# Designing an antibody against an XRE-family helix-turn-helix domain

The target is the XRE-family helix-turn-helix domain of a DNA-binding transcriptional regulator from Flavobacteriales.

Target sequence: MKKVKIEIEVYFISVQIFERRKKLGLTQLELANKLNISRASISNIEKGRHDISLEMLEKLCNLFKCSSTDLLGF

The site spans helices and loops, mixing charged and hydrophobic side chains. The binder is an antibody Fv.

Starting sequences: VH: EVQLVESGGGLVQPDGSLRLSCAVSGYSTYYINYYNWIRQTPGKGLEWVASVNDEGNADYNPSVKGRITISRDGSKNTFYLQMNSLRAEDTAVYYCAKEVPVGYPYDIAVWGQGTLVTVSS VL: DIQLTQSPSSLSASVGDRVTITCRASKSVTSSHKKYLNWYQQKPGRAPKLLIYAASRLLSGVPSRFSGSGSGTHFTLTISSLQPEDFATYYCQQGYDDLITFGQGTKVEIK

Computed backbone of the complex, before any changes:
């Protein structure tokens, strides 16, 4: 069983969010509005500068209609 | 190889306007590109001014918001800093710089040579 | 906004000396496993040059005498054996929040 500290490759998550946003034809601002966060937060997430919370992960999975495995890579 | 070359610096009067340009060679299509203007003065040191990405999304330092616009030519490897209502405190060397995914996160790793902007009466 | 304060503001050192520069952030710039603290070197009349990213990772081509460490709000840059080409001003930089900020710089001078 994995512990509290998960070594998730930030590059992978950032790429998955970027690619799925683009596939839906959403700008960073449009995605930010759907998630009720700032556009700058989306930019930082896609640059790998911010981790995502479990709450944000759930919102992204619902929005992208994908599983957490699709975003996390495990 | 990515190279950045600034142009458009010079002397300008207070409340005047100036447009800086940054020519980018070695543009990449493998990741979203982020371009920045960073300025340097003896008093404030290095100060991030603005950022723009390939989608035209821009972010600004609050200290310059409303007076400065960063933009990008979508079909050309050039981006711009339009500066209006210039003040003495805007006197600085202005660098253009590129963020790249050095090993994630993105980091500012490629810098131009700098162009001097002097605001004087 | 996250303010970065470097210490000392300047120092004088001889070739071969071990030099340590500190950077203190007003808020943590570390997430669960990532450190959003970079170090730059700047020589007079030149643009800053990235040396270290993620607090401790050397950029390709940077000499191994440079090292970085720290987490949270406290970070250090160390030059284990100062060389003539290392006399420069060093800046820390954070990219944790929306507003990118730099430390005020530490000038390393030869004596």
């Amino acid at each position: 069983m994995k512990k509290v500290k998960i070594e998730i490759e930030v590059y992978f998550i950032s790429v998955q969010i970027f690619e799925r946003r683009k596939k839906l034809g959403l700008t960073q601002l449009e995605l930010a509005n759907k998630l009720n966060i700032s556009r700058a937060s989306i930019s930082n997430i896609e640059k790998g500068r911010h981790d995502i919370s479990l709450e944000m992960l759930e919102k992204l999975c619902n929005l992208f209609k994908c599983s957490s495995t699709d975003l996390l890579g495990f | 190889e990515v190279q950045l070359v600034e142009s458009g610096g010079g002397l300008v009067q207070p409340d005047g306007s100036l447009r800086l340009s940054c020519a980018v060679s070695g543009y990449s299509t493998y990741y979203i590109n982020y371009y920045n203007w960073i300025r340097q003065t003896p008093g404030k040191g290095l100060e991030w001014v603005a950022s723009v990405n390939d989608e035209g999304n821009a972010d600004y330092n609050p200290s310059v918001k409303g007076r400065i616009t960063i933009s990008r030519d979508g079909s050309k490897n050039t981006f711009y800093l339009q500066m209006n209502s210039l003040r003495a405190e805007d006197t600085a060397v202005y660098y253009c710089a590129k963020e790249v995914p050095v090993g994630y996160p993105y980091d500012i790793a490629v810098w131009g040579q700098g162009t001097l902007v002097t605001v004087s009466s | 906004d996250i303010q970065l304060t470097q210490s000392p503001s300047s120092l004088s050192a001889s070739v071969g000396d071990r030099v340590t520069i500190t950077c203190r952030a007003s808020k943590s710039v570390t997430s669960s496993h990532k450190k959003y603290l970079n170090w730059y070197q700047q020589k007079p009349g030149r643009a800053p040059k990235l040396l270290i990213y993620a607090a401790s990772r050397l950029l390709s081509g940077v000499p191994s005498r440079f090292s970085g460490s720290g987490s949270g709000t406290h970070f250090t840059l160390t030059i284990s054996s100062l060389q003539p080409e290392d006399f420069a001003t060093y800046y820390c930089q954070q990219g944790y929040d929306d507003l990118i900020t730099f430390g005020q710089g530490t000038k390393v001078e030869i004596k």

Binder residues carry H: for the heavy chain or L: for the light chain, and target residues have no prefix. Numbering is sequential along each chain, not by an antibody scheme. All structures and binding changes are computed predictions, unconfirmed by measurement. Each design modifies the current lead, initially the starting antibody.

## The F18 patch and the loop around R49

If the binder carried H:I32G + H:P105A + L:S32L, would its predicted binding get stronger?

Result: No, it is predicted to weaken. In the current lead, H:I32 rests against F18, H:P105 against R49, and L:S32 hydrogen-bonds to D51. The design cannot be placed reliably, but two smaller side chains and a missing hydroxyl plausibly cost those contacts.

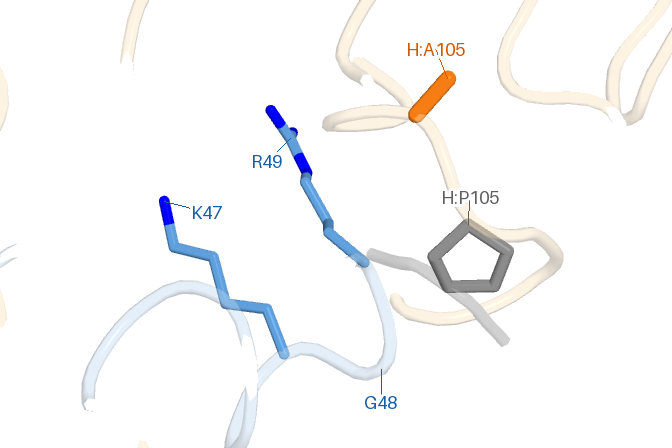
H:P105A, laid onto the earlier pose near K47, G48 and R49, with the old side chain gray, the new one orange and target residues blue. Throughout, dashed lines are the polar contacts of just the one model drawn; some don't hold up in repeat predictions, and the text doesn't count them.

How does H:N53Y + H:Y104M alter the modelled interaction?

Result: The modelled interaction is diminished. H:N53 only grazes Q28, whereas H:Y104 covers V10, Y11 and G48. No dependable pose emerges; flexible methionine may be a poor substitute for the ring, or the added tyrosine may crowd its neighbors.

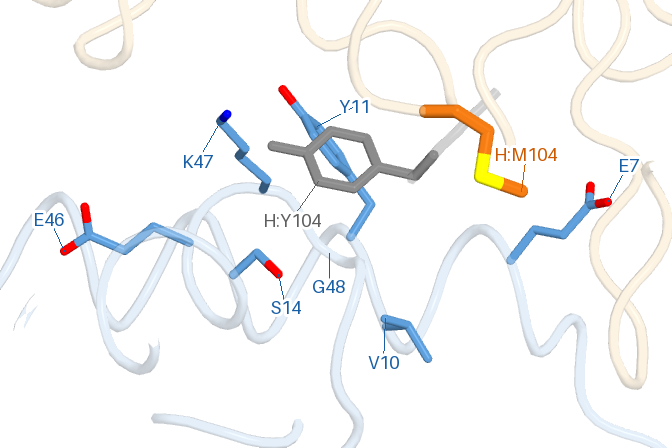
H:Y104M beside V10, Y11 and G48.

Does H:I32R + L:G95E gain or lose predicted affinity?

Result: It gains predicted affinity and becomes the current lead. H:R32 keeps isoleucine's contact with F18, reaches V15, and hydrogen-bonds to the S14 side chain and the backbones of S14 and E46. L:E95 forms a salt bridge with R49, which glycine scarcely reaches. Either replacement could contribute.

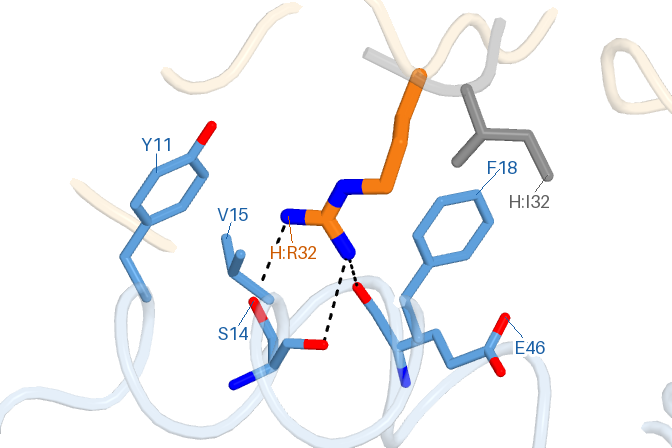
H:I32R among S14, V15, F18 and E46.

Does L:S32I + L:D98M disrupt the predicted association?

Result: No, predicted association is about the same, and the current lead stays. L:M98 replaces aspartate's hydrogen bond to N44 with one from its backbone. L:I32 likewise bonds through its backbone to D51, which serine now only brushes. Such bonds need no polar side chain, perhaps explaining the tolerance.

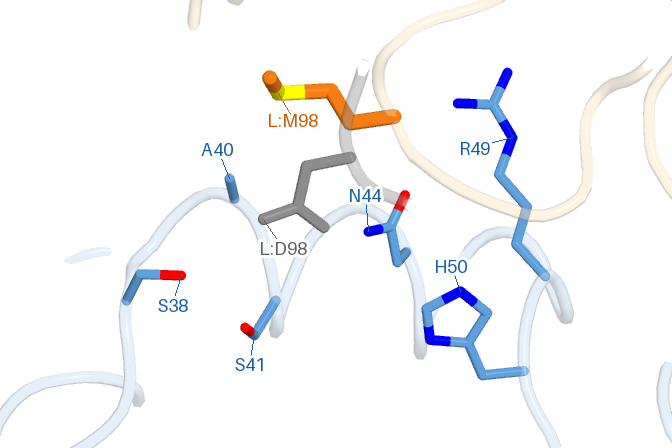
L:D98M near A40 and N44.

What does H:E99Y + L:E95D do to computed affinity?

Result: It lowers computed affinity. In the current lead, H:E99 pairs with K47 and R49, and L:E95 with R49. The new pose is uncertain, but removing one acid and shortening the other may leave this basic patch poorly matched.

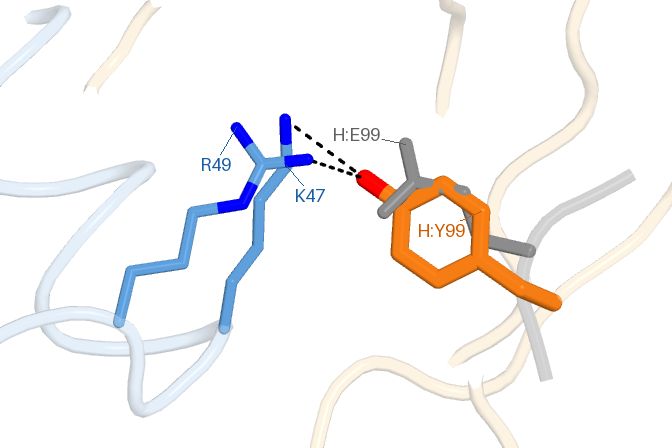
H:E99Y beside K47 and R49.

## The helical surface and the K47–R49 stretch

Would H:D59T + L:Y36W strengthen predicted binding?

Result: No, predicted binding stays about the same, so neither replacement is kept. H:T59 hydrogen-bonds to R39 in place of a salt bridge. L:W36 lies against G48 and R49 without tyrosine's bond to the R49 backbone. The pose shifts, and new L:H33 contacts with E7 and V10 may offset the losses.

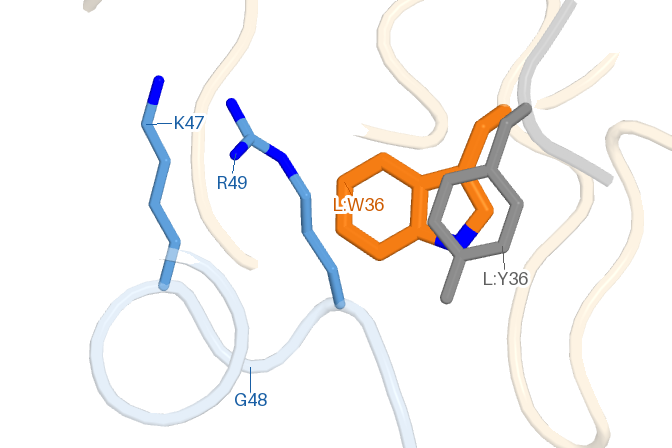
L:Y36W near K47, G48 and R49, with the old binder laid onto the new pose.

How does H:Y31T + H:E99D alter the modelled interaction?

Result: The modelled interaction is essentially unaltered, and the current lead stays. H:T31 loses tyrosine's contacts with F18 and E19, and the shorter H:D99 loses both salt bridges. Fresh packing on V10 and Y11 may compensate, though the contacts do not fully explain this tolerance.

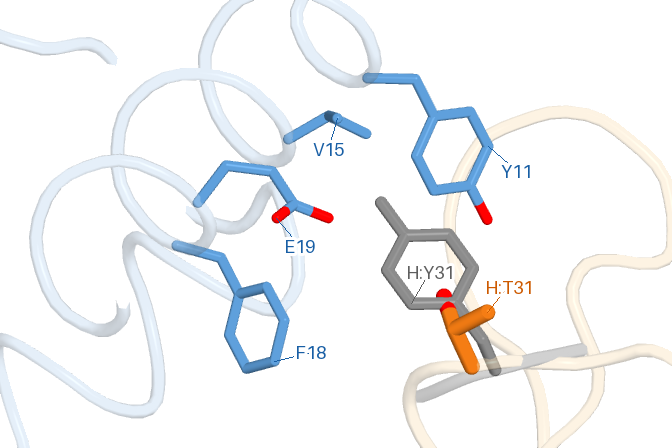
H:Y31T near F18 and E19.

Does H:R32Y + H:Y34F gain or lose predicted affinity?

Result: It loses a great deal of predicted affinity and has no reliable pose. Tyrosine probably cannot reproduce the bonds from H:R32 to S14 and E46. H:Y34, which lies against K47, loses its hydroxyl too, so the blame cannot be divided.

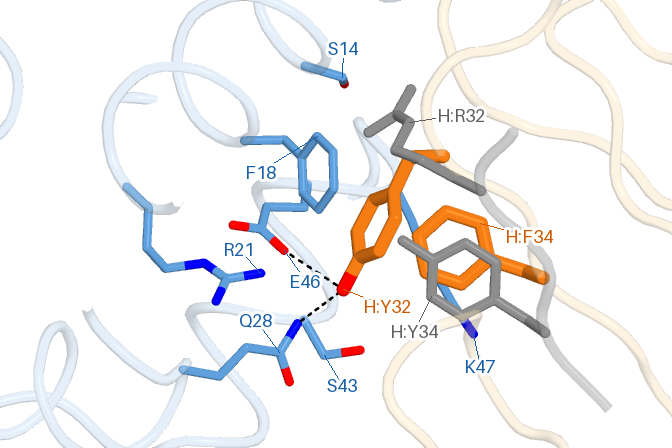
H:R32Y + H:Y34F near S14, F18, E46 and K47.

Does H:Y30S + L:Y36L disrupt the predicted association?

Result: No, predicted association is promoted, making this the current lead. Neither H:Y30 nor H:S30 touches the target steadily. L:L36 stays against R49 but loses the hydrogen bond to its backbone, while the L:Y96 backbone gains one to H50. These contacts leave the improvement largely unexplained.

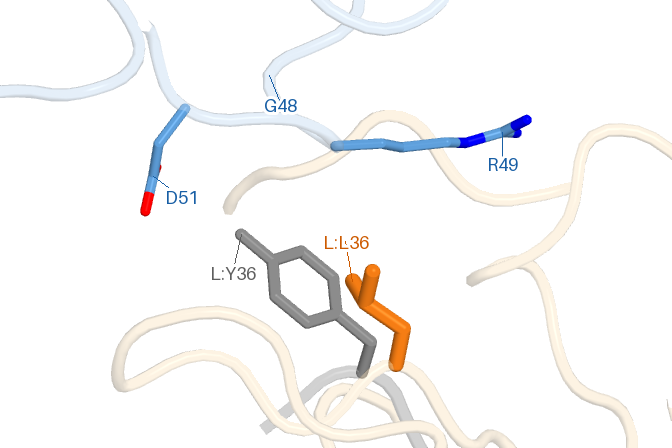
L:Y36L beside G48, R49 and D51.

## Around D51, E46 and Q28

What does H:N53D + H:P105M + L:S31D do to computed affinity?

Result: It raises computed affinity greatly, and all three replacements carry forward. H:D53 still only grazes Q28, and H:M105 keeps proline's contact with G48 but not R49. L:D31 gains a hydrogen bond to the D51 backbone, at the price of neighboring like charges. With bonds to S14 and N44 also lost, the contacts do not explain so large a gain.

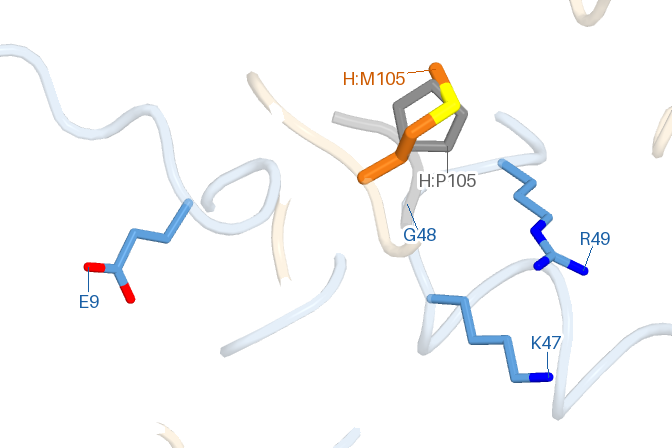
H:P105M near K47, G48 and R49.

If the binder carried H:R32Y + L:D98G, would its predicted binding get stronger?

Result: No, it is predicted to weaken sharply. H:Y32 still meets F18 but loses arginine's bond to the E46 backbone, and L:G98 gives up packing against A40. The pose shifts, and a new salt bridge from H:D107 to R49 apparently cannot compensate.

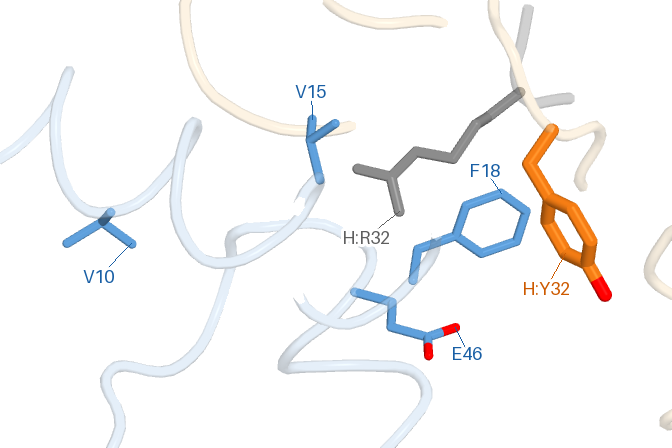
H:R32Y near F18 and E46.

How does H:E99D + H:Y106F alter the modelled interaction?

Result: The modelled interaction is diminished. H:D99 keeps the salt bridge to R49 but loses K47. H:F106 retains its backbone bonds to both but loses contact with V10. The earlier tolerance of H:E99D casts suspicion on H:Y106F, although the surrounding sequence differs.

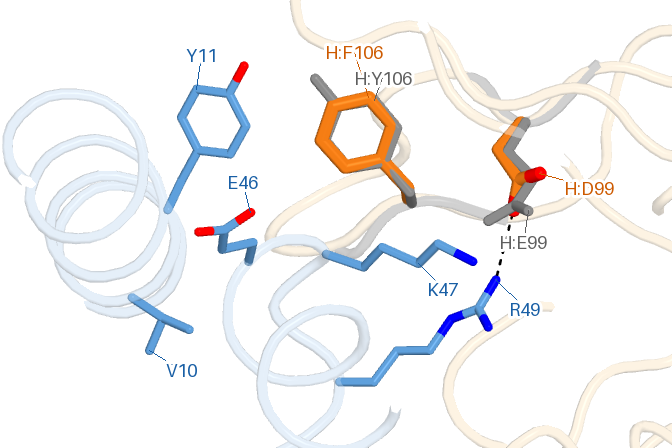
H:E99D + H:Y106F near V10, K47 and R49.

Does H:N57F + H:G103T gain or lose predicted affinity?

Result: It loses predicted affinity heavily. The H:N57 amide hydrogen-bonds to Q28; phenylalanine cannot, and settles against L29 and R39. H:T103, like glycine, hardly meets the target, though it may constrain its loop. H:R32 also leaves the E46 backbone and approaches the like-charged R21.

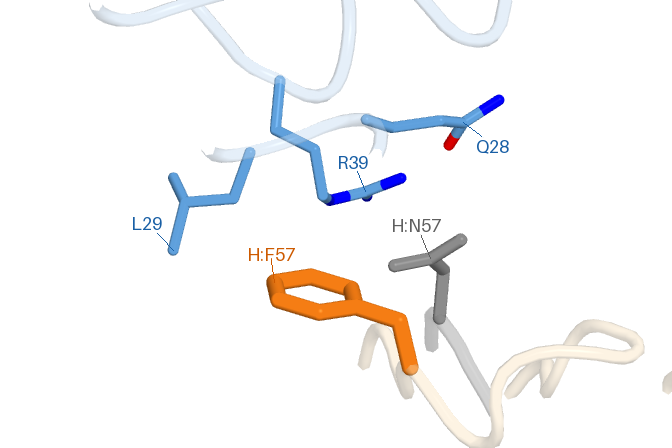
H:N57F beside Q28, L29 and R39.

Does H:R32I + L:S32G disrupt the predicted association?

Result: Yes, predicted association weakens. Isoleucine preserves the F18 contact but cannot bond to the E46 backbone, and glycine removes serine's hydrogen bond to D51. Either polar loss could matter.

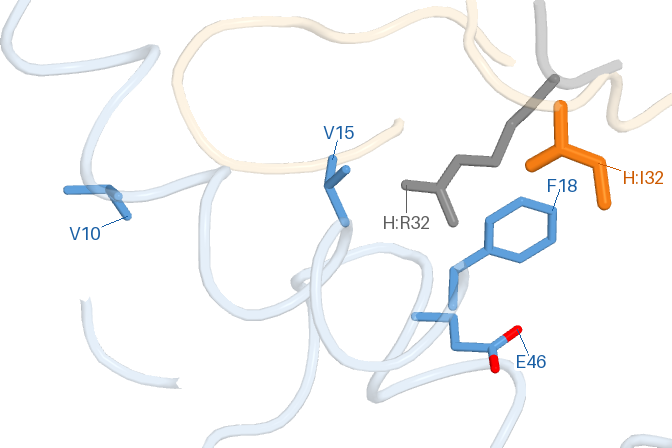
H:R32I near F18 and E46.

What does H:N57L + L:D97T do to computed affinity?

Result: It lowers computed affinity greatly. Leucine, close to asparagine in size, still touches R39 but loses both packing and hydrogen bonding with Q28. L:T97 only brushes N44, as aspartate does. Together with H:N57F, this suggests that the amide matters.

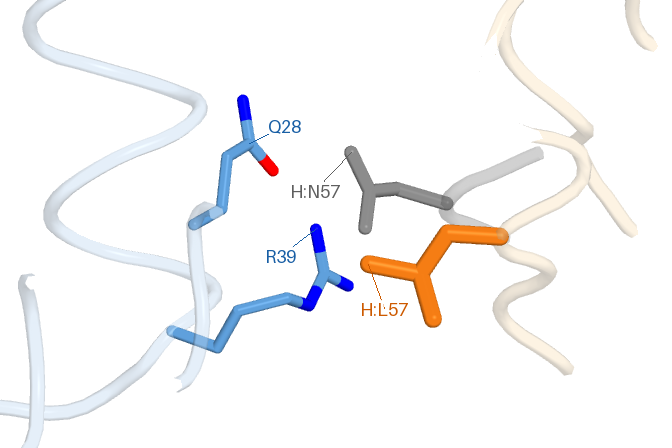
H:N57L beside Q28 and R39.

## The charged rim

Would H:Y34V + H:G103R + L:L36F strengthen predicted binding?

Result: No, predicted binding becomes much weaker. H:V34 and L:F36 still contact K47 and R49 respectively, and H:R103 adds a salt bridge to E9. However, the pose shifts, losing bonds to H50 and the E46 backbone, plus packing on A40. That rearrangement may outweigh the new charge pairing.

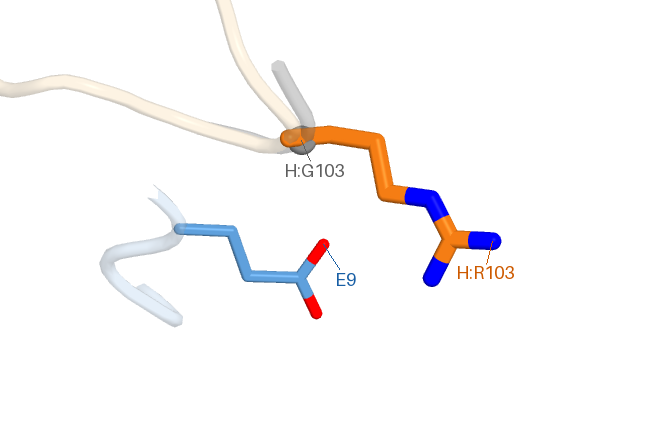
H:G103R near E9, with the old binder laid onto the new pose.

How does H:D107T + L:Y96K alter the modelled interaction?

Result: The modelled interaction is enhanced, and this becomes the current lead. H:T107 just reaches R49, where aspartate has no steady contact, and L:K96 preserves the backbone bond to H50. The benefit may be indirect: H:S30 now hydrogen-bonds to E7, H:Y106 rests against it, and H:Y104 meets E9.

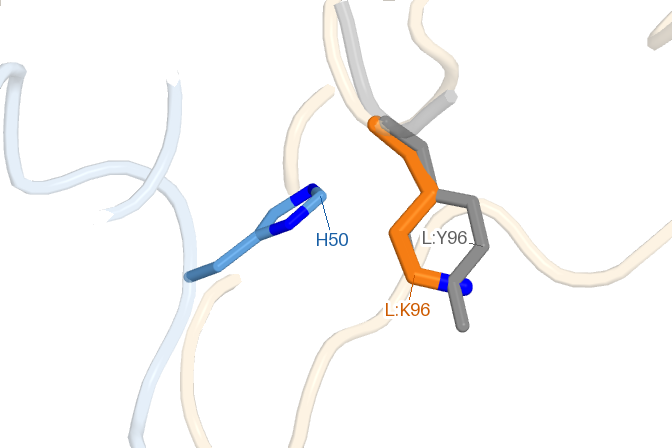
L:Y96K beside the target's H50.

Does H:R32K + H:E55L gain or lose predicted affinity?

Result: It loses much predicted affinity. H:K32 keeps F18 and pairs with E46, but sits near positive R21 and lacks arginine's E7 salt bridge and E46 backbone bond. Uncharged H:L55 forfeits salt bridges to R21 and K22, and the bond from H:N57 to Q28 disappears too. Both replacements plausibly contribute.

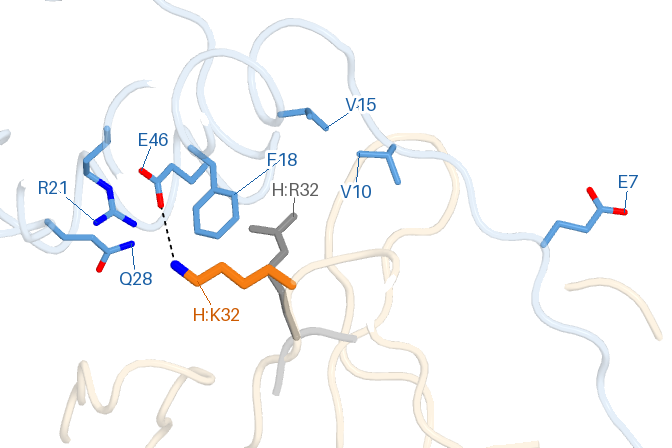
H:R32K among E7, F18, R21 and E46.

## The whole interface

The best design is the one completed by H:D107T + L:Y96K. It also carries H:Y30S + H:I32R + H:N53D + H:P105M + L:S31D + L:Y36L + L:G95E, and is predicted to bind far better than the start, with a confidently modelled interface.

Final sequences: VH: EVQLVESGGGLVQPDGSLRLSCAVSGYSTSYRNYYNWIRQTPGKGLEWVASVDDEGNADYNPSVKGRITISRDGSKNTFYLQMNSLRAEDTAVYYCAKEVPVGYMYTIAVWGQGTLVTVSS VL: DIQLTQSPSSLSASVGDRVTITCRASKSVTDSHKKLLNWYQQKPGRAPKLLIYAASRLLSGVPSRFSGSGSGTHFTLTISSLQPEDFATYYCQQEKDDLITFGQGTKVEIK

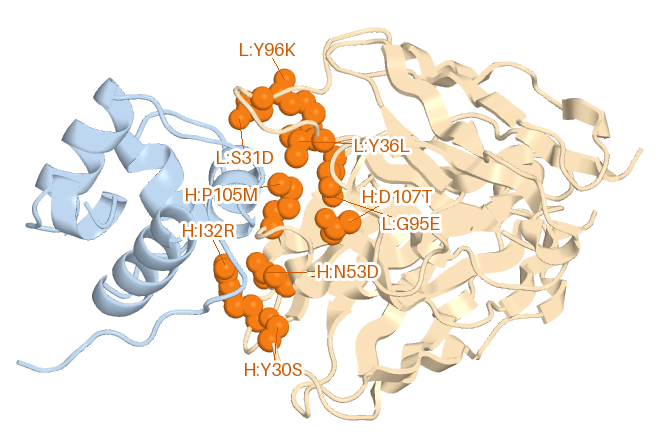
The final complex, with the target pale blue, the binder pale orange and side chains that differ from the start as orange spheres.

Because replacements always come in groups, individual preferences are inferences. The predictions favor arginine at H:32, where it reaches F18, E7 and the E46 backbone, and asparagine at H:57, facing Q28. They favor acids opposite the basic patches: H:E55 for R21 and K22, H:E99 for K47 and R49, and L:E95 for R49. Tyrosines at H:104 and H:106 suit the surface around V10, and H:D53, H:M105 and L:D31 are favored as a set.

Positions H:31, H:59 and L:36 appear more forgiving. The changes to avoid, by these predictions, are hydrophobic replacements at H:55 or H:57, substitutes for H:R32, even lysine, and a new salt bridge that comes at the expense of established hydrogen bonds.